Designing a minibinder for a Butyricicoccus YbjN domain-containing protein

The site on this YbjN domain-containing protein from Butyricicoccus posed a mixed chemical problem. Its leucines, prolines and tyrosine offered surface to bury, but they lay among lysines and polar loops, whose groups give up water at a cost unless they find new partners. Every structure and outcome described here was computed, and none was measured.

Target sequence: MLSREKLEAYLEKEDIEYHLDEEDPDRILVVFQTKALSNVSLDITILNSRTVLFLSRLPLSVPPEHRAAVCEYITRVNYGVVLGGFEMNLDEGDVNYKIVGALGRENEIDREAFCRLLYLGNSMLDKYAPGILAILYGGKTAAEAYQSFTKSNN

Starting binder: GVTRTIKEEHKRDSNGQPYTLVKAIRHQDGKAIKVGTAIIVYDKDGNIIANTFYPDDAATPDDAPVVDSVRDIYERYLQ

The binder presented four strands, their adjoining loops and a helix to the site. Below, replaced positions always belong to the binder, and the residues they touched belong to the target.

The first candidate changed L to F at position 21, I to K at 39, Y to I at 54 and D to K at 68. On the strands, L21 had touched target Y137, I39 had touched L133 and Y137, and Y54 had covered A134, G138 and K140. Helical D68 had paired with target K35. The candidate ranked far lower and could not be placed reliably. Lysine probably suited neither a nonpolar patch nor a position facing another lysine.

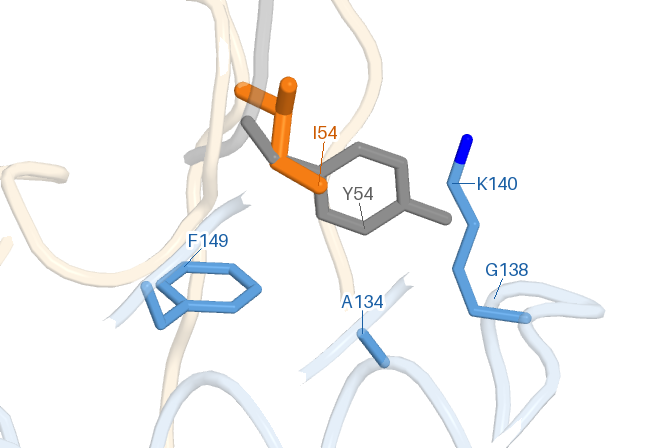
Y to I at position 54, overlaid on the earlier pose, with the old side chain gray, the new one orange and target A134, G138, K140 and F149 blue. These views use one predicted model apiece and draw its polar contacts as dashes; the discussion ignores those that don't recur across predictions.

Another candidate combined D to Y at position 13, Q to L at 17, Y to M at 19 and N to G at 51. D13 had hydrogen-bonded to target Y137, Y19 had rested against that ring, Q17 had grazed it and L60, and N51 had paired its backbone with A36. Predicted affinity decreased sharply, and no clear binding mode emerged. Losing the aspartate's hydrogen bond and loosening a strand with glycine may both have contributed.

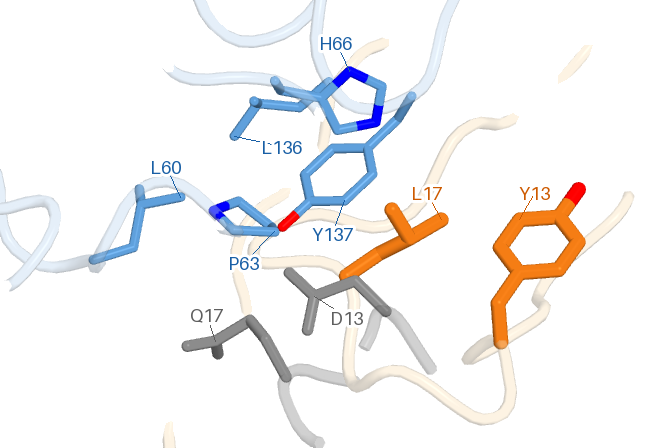
D to Y at position 13 and Q to L at 17, overlaid on the earlier pose near target L60, P63 and Y137.

Next came Q to E at position 17, A to V at 50, T to V at 52 and D to E at 68. In the fourth strand, A50 had touched target L133, and T52 both P130 and L133; Q17 had brushed L60, and D68 had paired with K35. The calculation strongly disfavored the set. The complex was uncertain, leaving crowding around L133 as only a possibility.

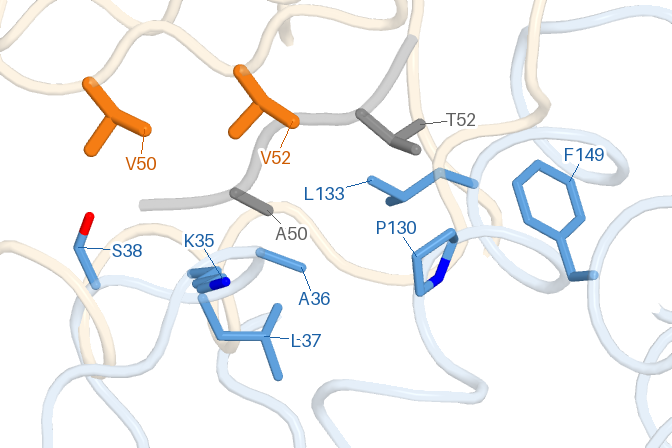
T to V at position 52 and A to V at 50, overlaid on the earlier pose near target L37, P130 and L133.

I to S at position 48 was then paired with A to V at 50. The loop backbone at I48 had hydrogen-bonded to target S38, while A50 had met L133. This candidate ranked lower. Serine kept the backbone bond, valine reached target L37 as well as L133, and binder V41 also met L133. The added contacts may have reflected a tight fit, although losing the isoleucine could also have mattered.

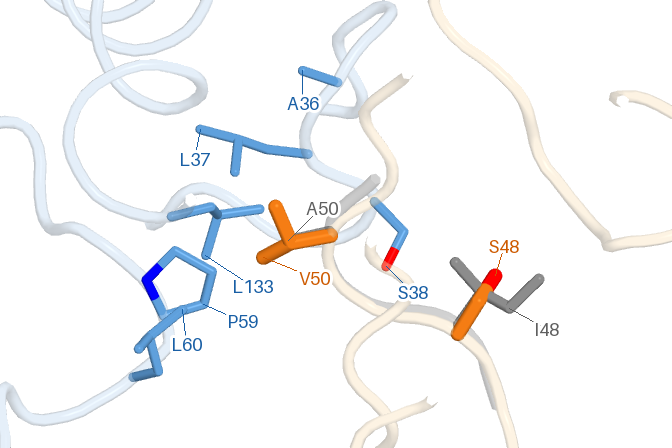
A to V at position 50 and I to S at 48, with target L37, S38 and L133.

The next candidate changed N to I at position 51 and D to E at 68. N51 had paired its backbone with target A36, and D68 had formed a salt bridge to K35. Predicted affinity increased, and this became the best design so far. I51 kept the backbone bond, E68 had no stable partner, and binder L21 eased away from target Y137. These contacts did not explain the gain, though isoleucine's preference for strands might have contributed.

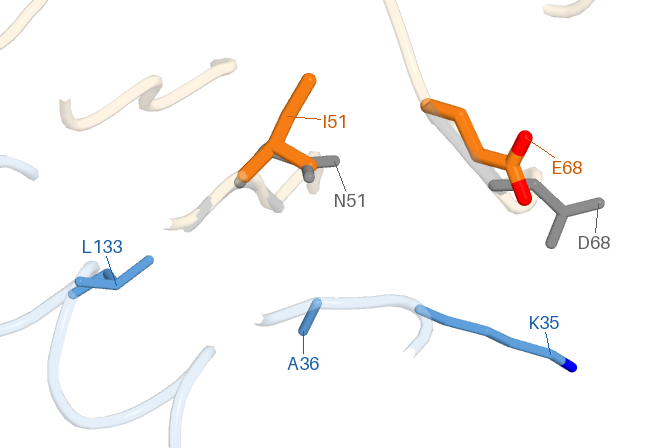
N to I at position 51 and D to E at 68, with target K35, A36 and L133.

On that background came T to D at position 52 and Y to N at 54. T52 had lain against target P130 and L133, and Y54 against A134, K140 and F149. The pair was computed to be highly unfavorable, with no dependable placement. A charge beside nonpolar residues and the loss of an aromatic ring were plausible causes.

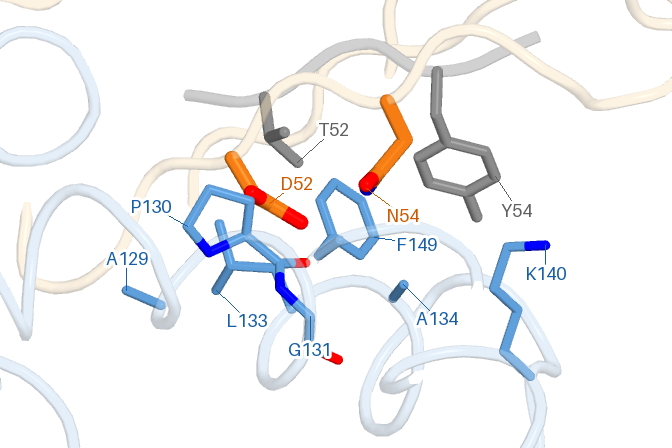
Y to N at position 54 and T to D at 52, overlaid on the earlier pose near target P130, L133, A134 and F149.

In the binder's loops, S to Y at position 14 accompanied I to Y at 48. S14 had hydrogen-bonded to target E65, and the I48 backbone to S38. The candidate ranked far below the best design so far. Its orientation was unresolved, but the loops may have accommodated large rings poorly.

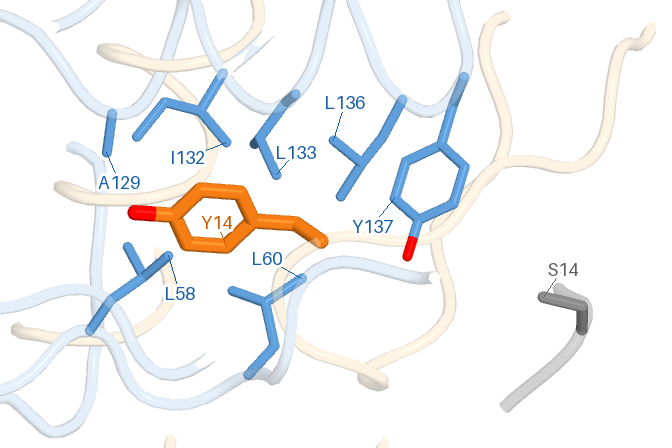
S to Y at position 14, overlaid on the earlier pose with target L60, L133 and Y137.

Another set changed Q to R at position 17, I back to N at 51, P to V at 55 and D to E at 57. Q17 had grazed target L60 and Y137, I51 had paired with A36, and neither P55 nor D57 had held a lasting contact. The calculation strongly favored this candidate, and all its replacements were carried forward. R17 lay against L60, N51 added a hydrogen bond to the target K35 backbone, and binder E57 and D56 formed salt bridges with target K151 and K140, respectively. Longer side chains probably improved reach, and valine may have regularized the strand, but no replacement could be credited alone.

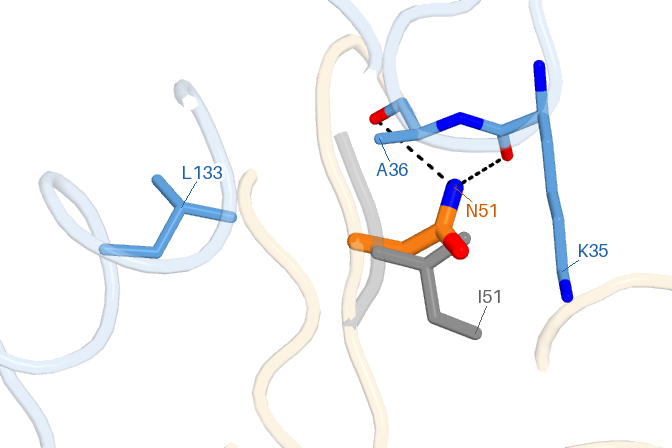
I to N at position 51, with target K35, A36 and L133.

From this new best design so far came R to L at position 17, I to L at 49, A to I at 50 and E to Q at 57. Their respective target partners had been L60, the S38 backbone, L133 and K151. Predicted affinity decreased greatly. L49 kept its backbone bond and I50 gained target L37, but L17 only skimmed L60, Q57 lost the salt bridge, and binder N51 lost its bond to K35. Extra nonpolar contact apparently could not offset the losses.

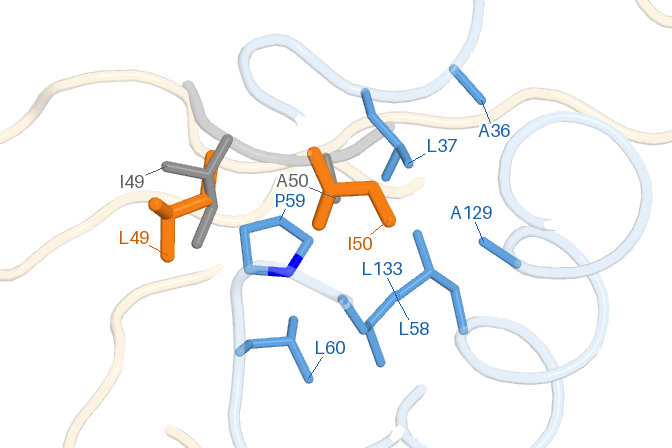
A to I at position 50 and I to L at 49, with target L37, L60 and L133.

The following candidate changed N to W at position 15, R to V at 17, Y to F at 19 and T to V at 52. Loop residue N15 had hydrogen-bonded to the target S61 backbone, R17 had touched L60, Y19 had touched Y137, and T52 had met P130 and L133. The set was expected to hurt considerably. F19 and V52 kept their contacts, but V17 left L60, and W15 spread over S61, P63 and P64 without the hydrogen bond. Binder D13 also lost target P63, and N51 lost K35. Broader coverage seemed a poor substitute for specific polar bonds.

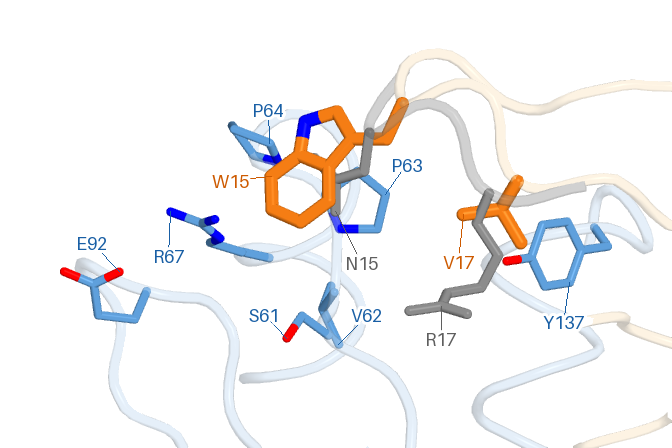
N to W at position 15 and R to V at 17, with target S61, P63, P64 and Y137.

N to F at position 15 was tried with N to Y at 51. These asparagines had hydrogen-bonded to the target backbone at S61 and K35, respectively. The candidate ranked much lower. Both bonds disappeared, although F15 covered target S61 through P64, Y51 stayed paired with A36, and binder R17 gained bonds to S61 and Y137. This suggested that small amides suited these backbone groups better than rings did.

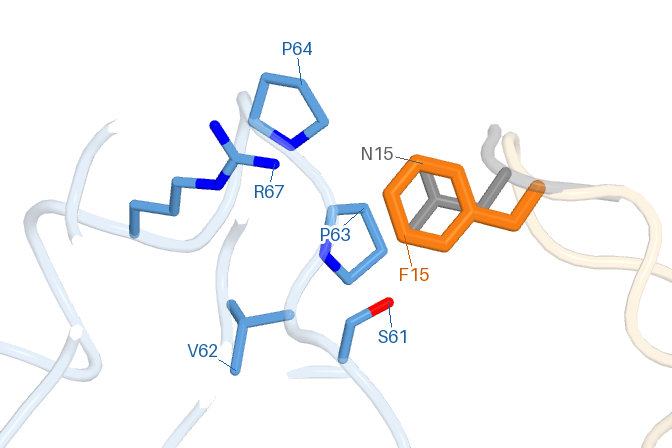
N to F at position 15, with target S61, V62, P63 and P64.

Next were V to P at position 41, I to T at 48, A to L at 50 and E to D at 57. The old residues had contacted target Y137, S38, L133 and K151, respectively. The combination was computed to be very unfavorable and gave no trustworthy complex. Proline may have distorted the third strand, while leucine may have crowded L133.

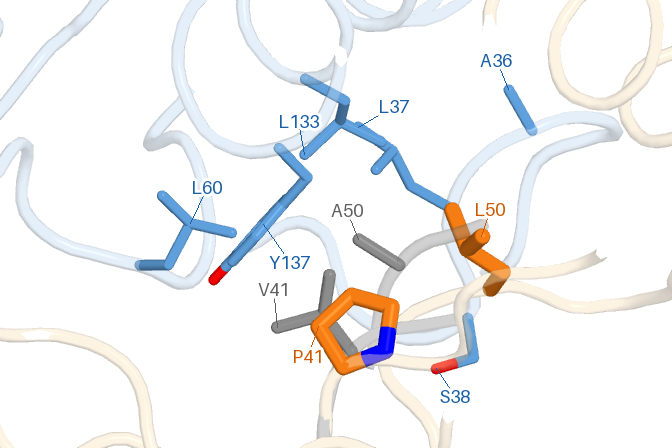
A to L at position 50 and V to P at 41, with target L37, L133 and Y137.

A further candidate changed Y to M at position 19, V to L at 41, A to V at 50 and N to W at 51. Y19 and V41 had rested on target Y137, A50 on L133, and N51 had bonded to K35 and A36. Predicted affinity decreased steeply. With the binder's placement uncertain, disturbed packing and loss of the asparagine amide were only tentative explanations.

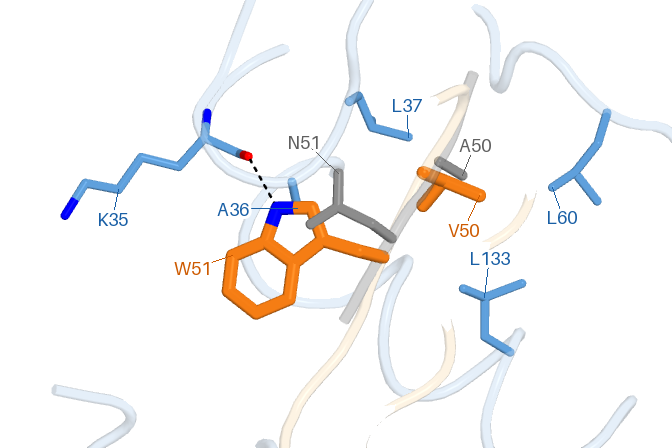
N to W at position 51 and A to V at 50, with target K35, A36 and L133.

D to W at position 13 was combined with K to H at 34, I to F at 39 and A to L at 50. D13 had hydrogen-bonded to target Y137 and K34 to the G138 backbone, while I39 and A50 had shared L133. The calculation heavily disfavored the result and found no convincing arrangement. The larger side chains may have held the sheet away from the target helix.

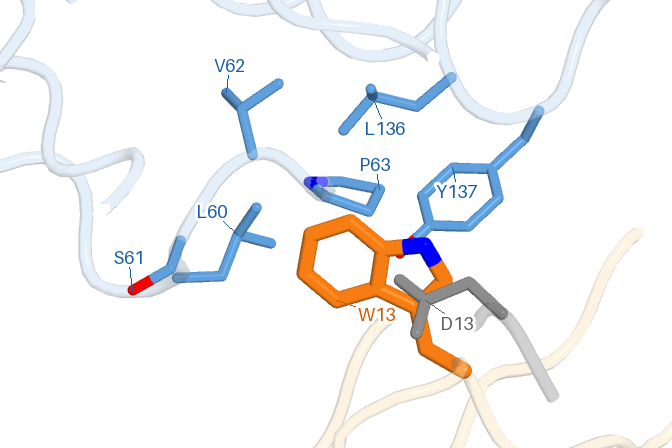
D to W at position 13, with target P63, L136 and Y137.

Another pair changed L to E at position 21 and I to T at 49. L21 had made only glancing contact with target Y137, and I49 had paired its backbone with S38. This candidate ranked far lower, without a settled binding mode. The old contacts explained little, though both nonpolar side chains may have supported the binder's own structure.

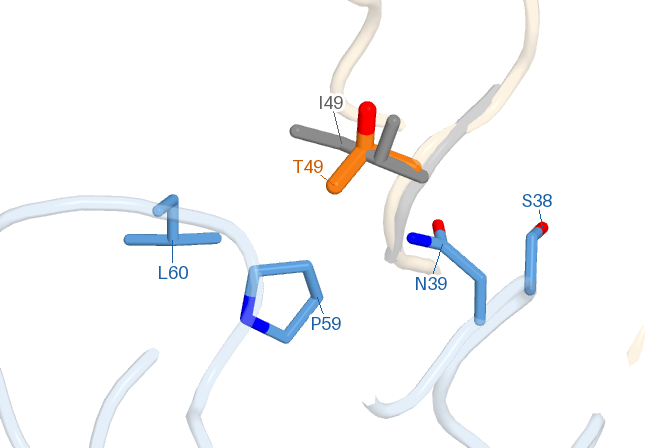
I to T at position 49, with target S38, N39, P59 and L60.

Then came I to P at position 39, I to V at 49, A to I at 50 and N to S at 51. I39 and A50 had touched target L133, I49 had bonded to S38, and N51 to K35 and A36. These replacements were expected to hurt badly, and the modelled complex was unreliable. Proline, lacking a backbone amide hydrogen, could have disrupted the sheet.

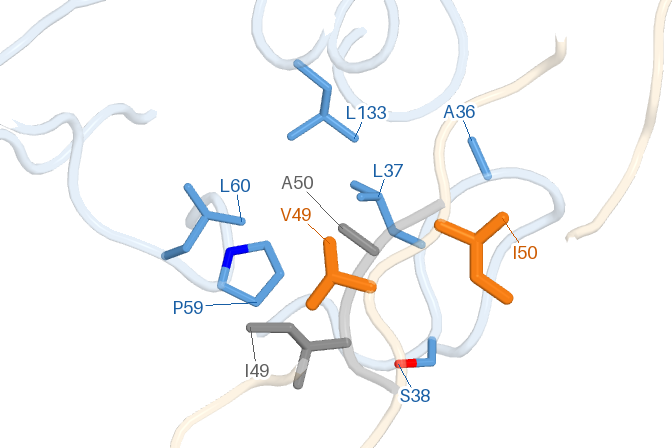
I to V at position 49 and A to I at 50, with target L37, S38 and L133.

Y to I at position 19 joined I to M at 39, A to E at 50 and D to Q at 56. Y19 and I39 had met target Y137, A50 had met L133, and D56 had paired with K140. A large decrease in predicted affinity followed, with no well-defined placement. Putting a carboxylate against leucine while removing one beside lysine probably mismatched both surfaces.

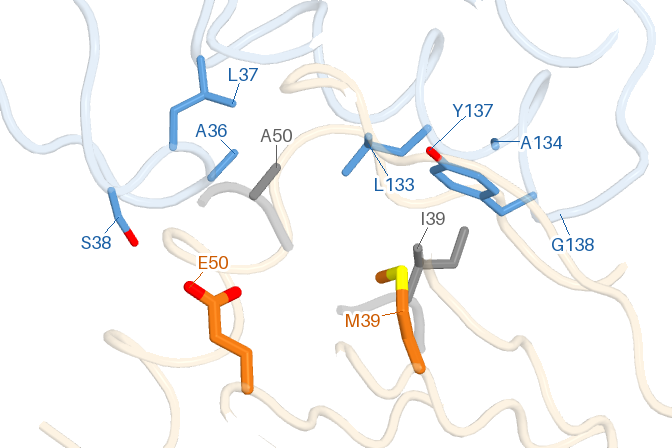
I to M at position 39 and A to E at 50, overlaid on the earlier pose near target L37, L133 and Y137.

Another candidate changed R to K at position 17, K to R at 34, I to V at 49 and A to S at 50. Their respective target partners had been L60, G138, S38 and L133. It was strongly disfavored by the calculation. No reliable contacts remained to explain why such conservative replacements cost so much, although serine's hydroxyl may have been poorly satisfied beside L133.

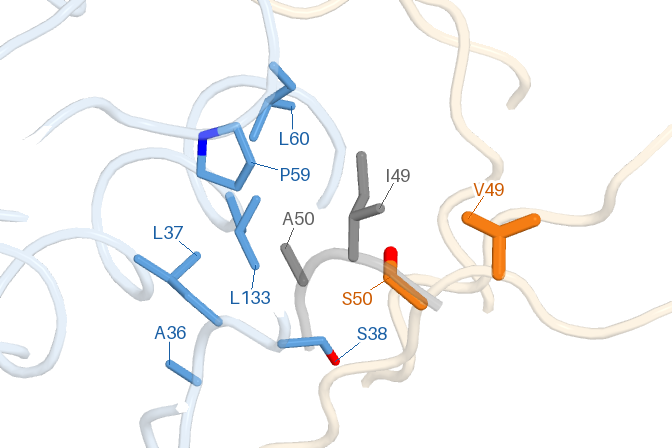
I to V at position 49 and A to S at 50, overlaid on the earlier pose near target L37, S38 and L133.

K to R at position 34 was also tried with A to K at 50, Y to R at 54 and D to M at 56. K34 had bonded to target G138, A50 had touched L133, Y54 had covered A134, K140 and F149, and D56 had paired with K140. The candidate ranked much lower and lacked a credible orientation. Positive charges on nonpolar patches and removal of a salt bridge were likely liabilities.

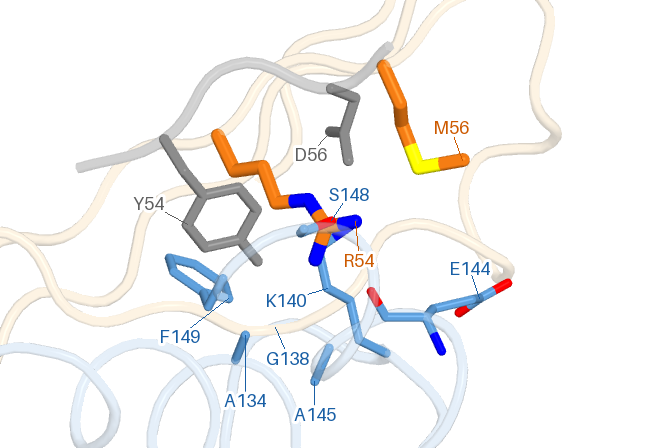
Y to R at position 54 and D to M at 56, overlaid on the earlier pose near target A134, K140 and F149.

The best design overall ranked far higher than the start. It carried Q to R at position 17, P to V at 55, D to E at 57 and D to E at 68, with position 51 restored to asparagine.

Final binder: GVTRTIKEEHKRDSNGRPYTLVKAIRHQDGKAIKVGTAIIVYDKDGNIIANTFYVDEAATPDDAPVVESVRDIYERYLQ

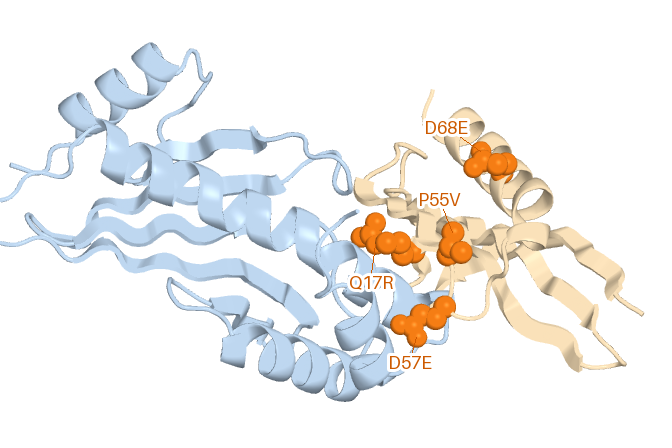
The whole final complex, with the target pale blue, the binder pale orange and side chains that differ from the start as orange spheres.

The predictions favored a binder whose backbone at positions 48, 49 and 51 hydrogen-bonded to target S38 and A36, beside a closely fitted, largely nonpolar patch. There, binder Y19, I39 and V41 met target Y137, binder I39, A50 and T52 met L133, and aromatic Y54 covered A134 and F149. Alanine appeared best suited to position 50: every candidate with a larger or more polar residue there ranked lower, though each carried other replacements too.

Around that center, the predictions favored small polar side chains at binder positions 13, 14 and 15, arginine at 17 against target L60, lysine at 34 beside G138, and acidic residues at 56 and 57 facing K140 and K151. Position 51 held asparagine in the best design, although isoleucine also appeared in a favored candidate. The calculation disfavored combinations that put charge on the nonpolar patch, introduced proline into the third strand, removed the acidic loop's salt bridges or traded hydrogen-bonding side chains for bulky rings.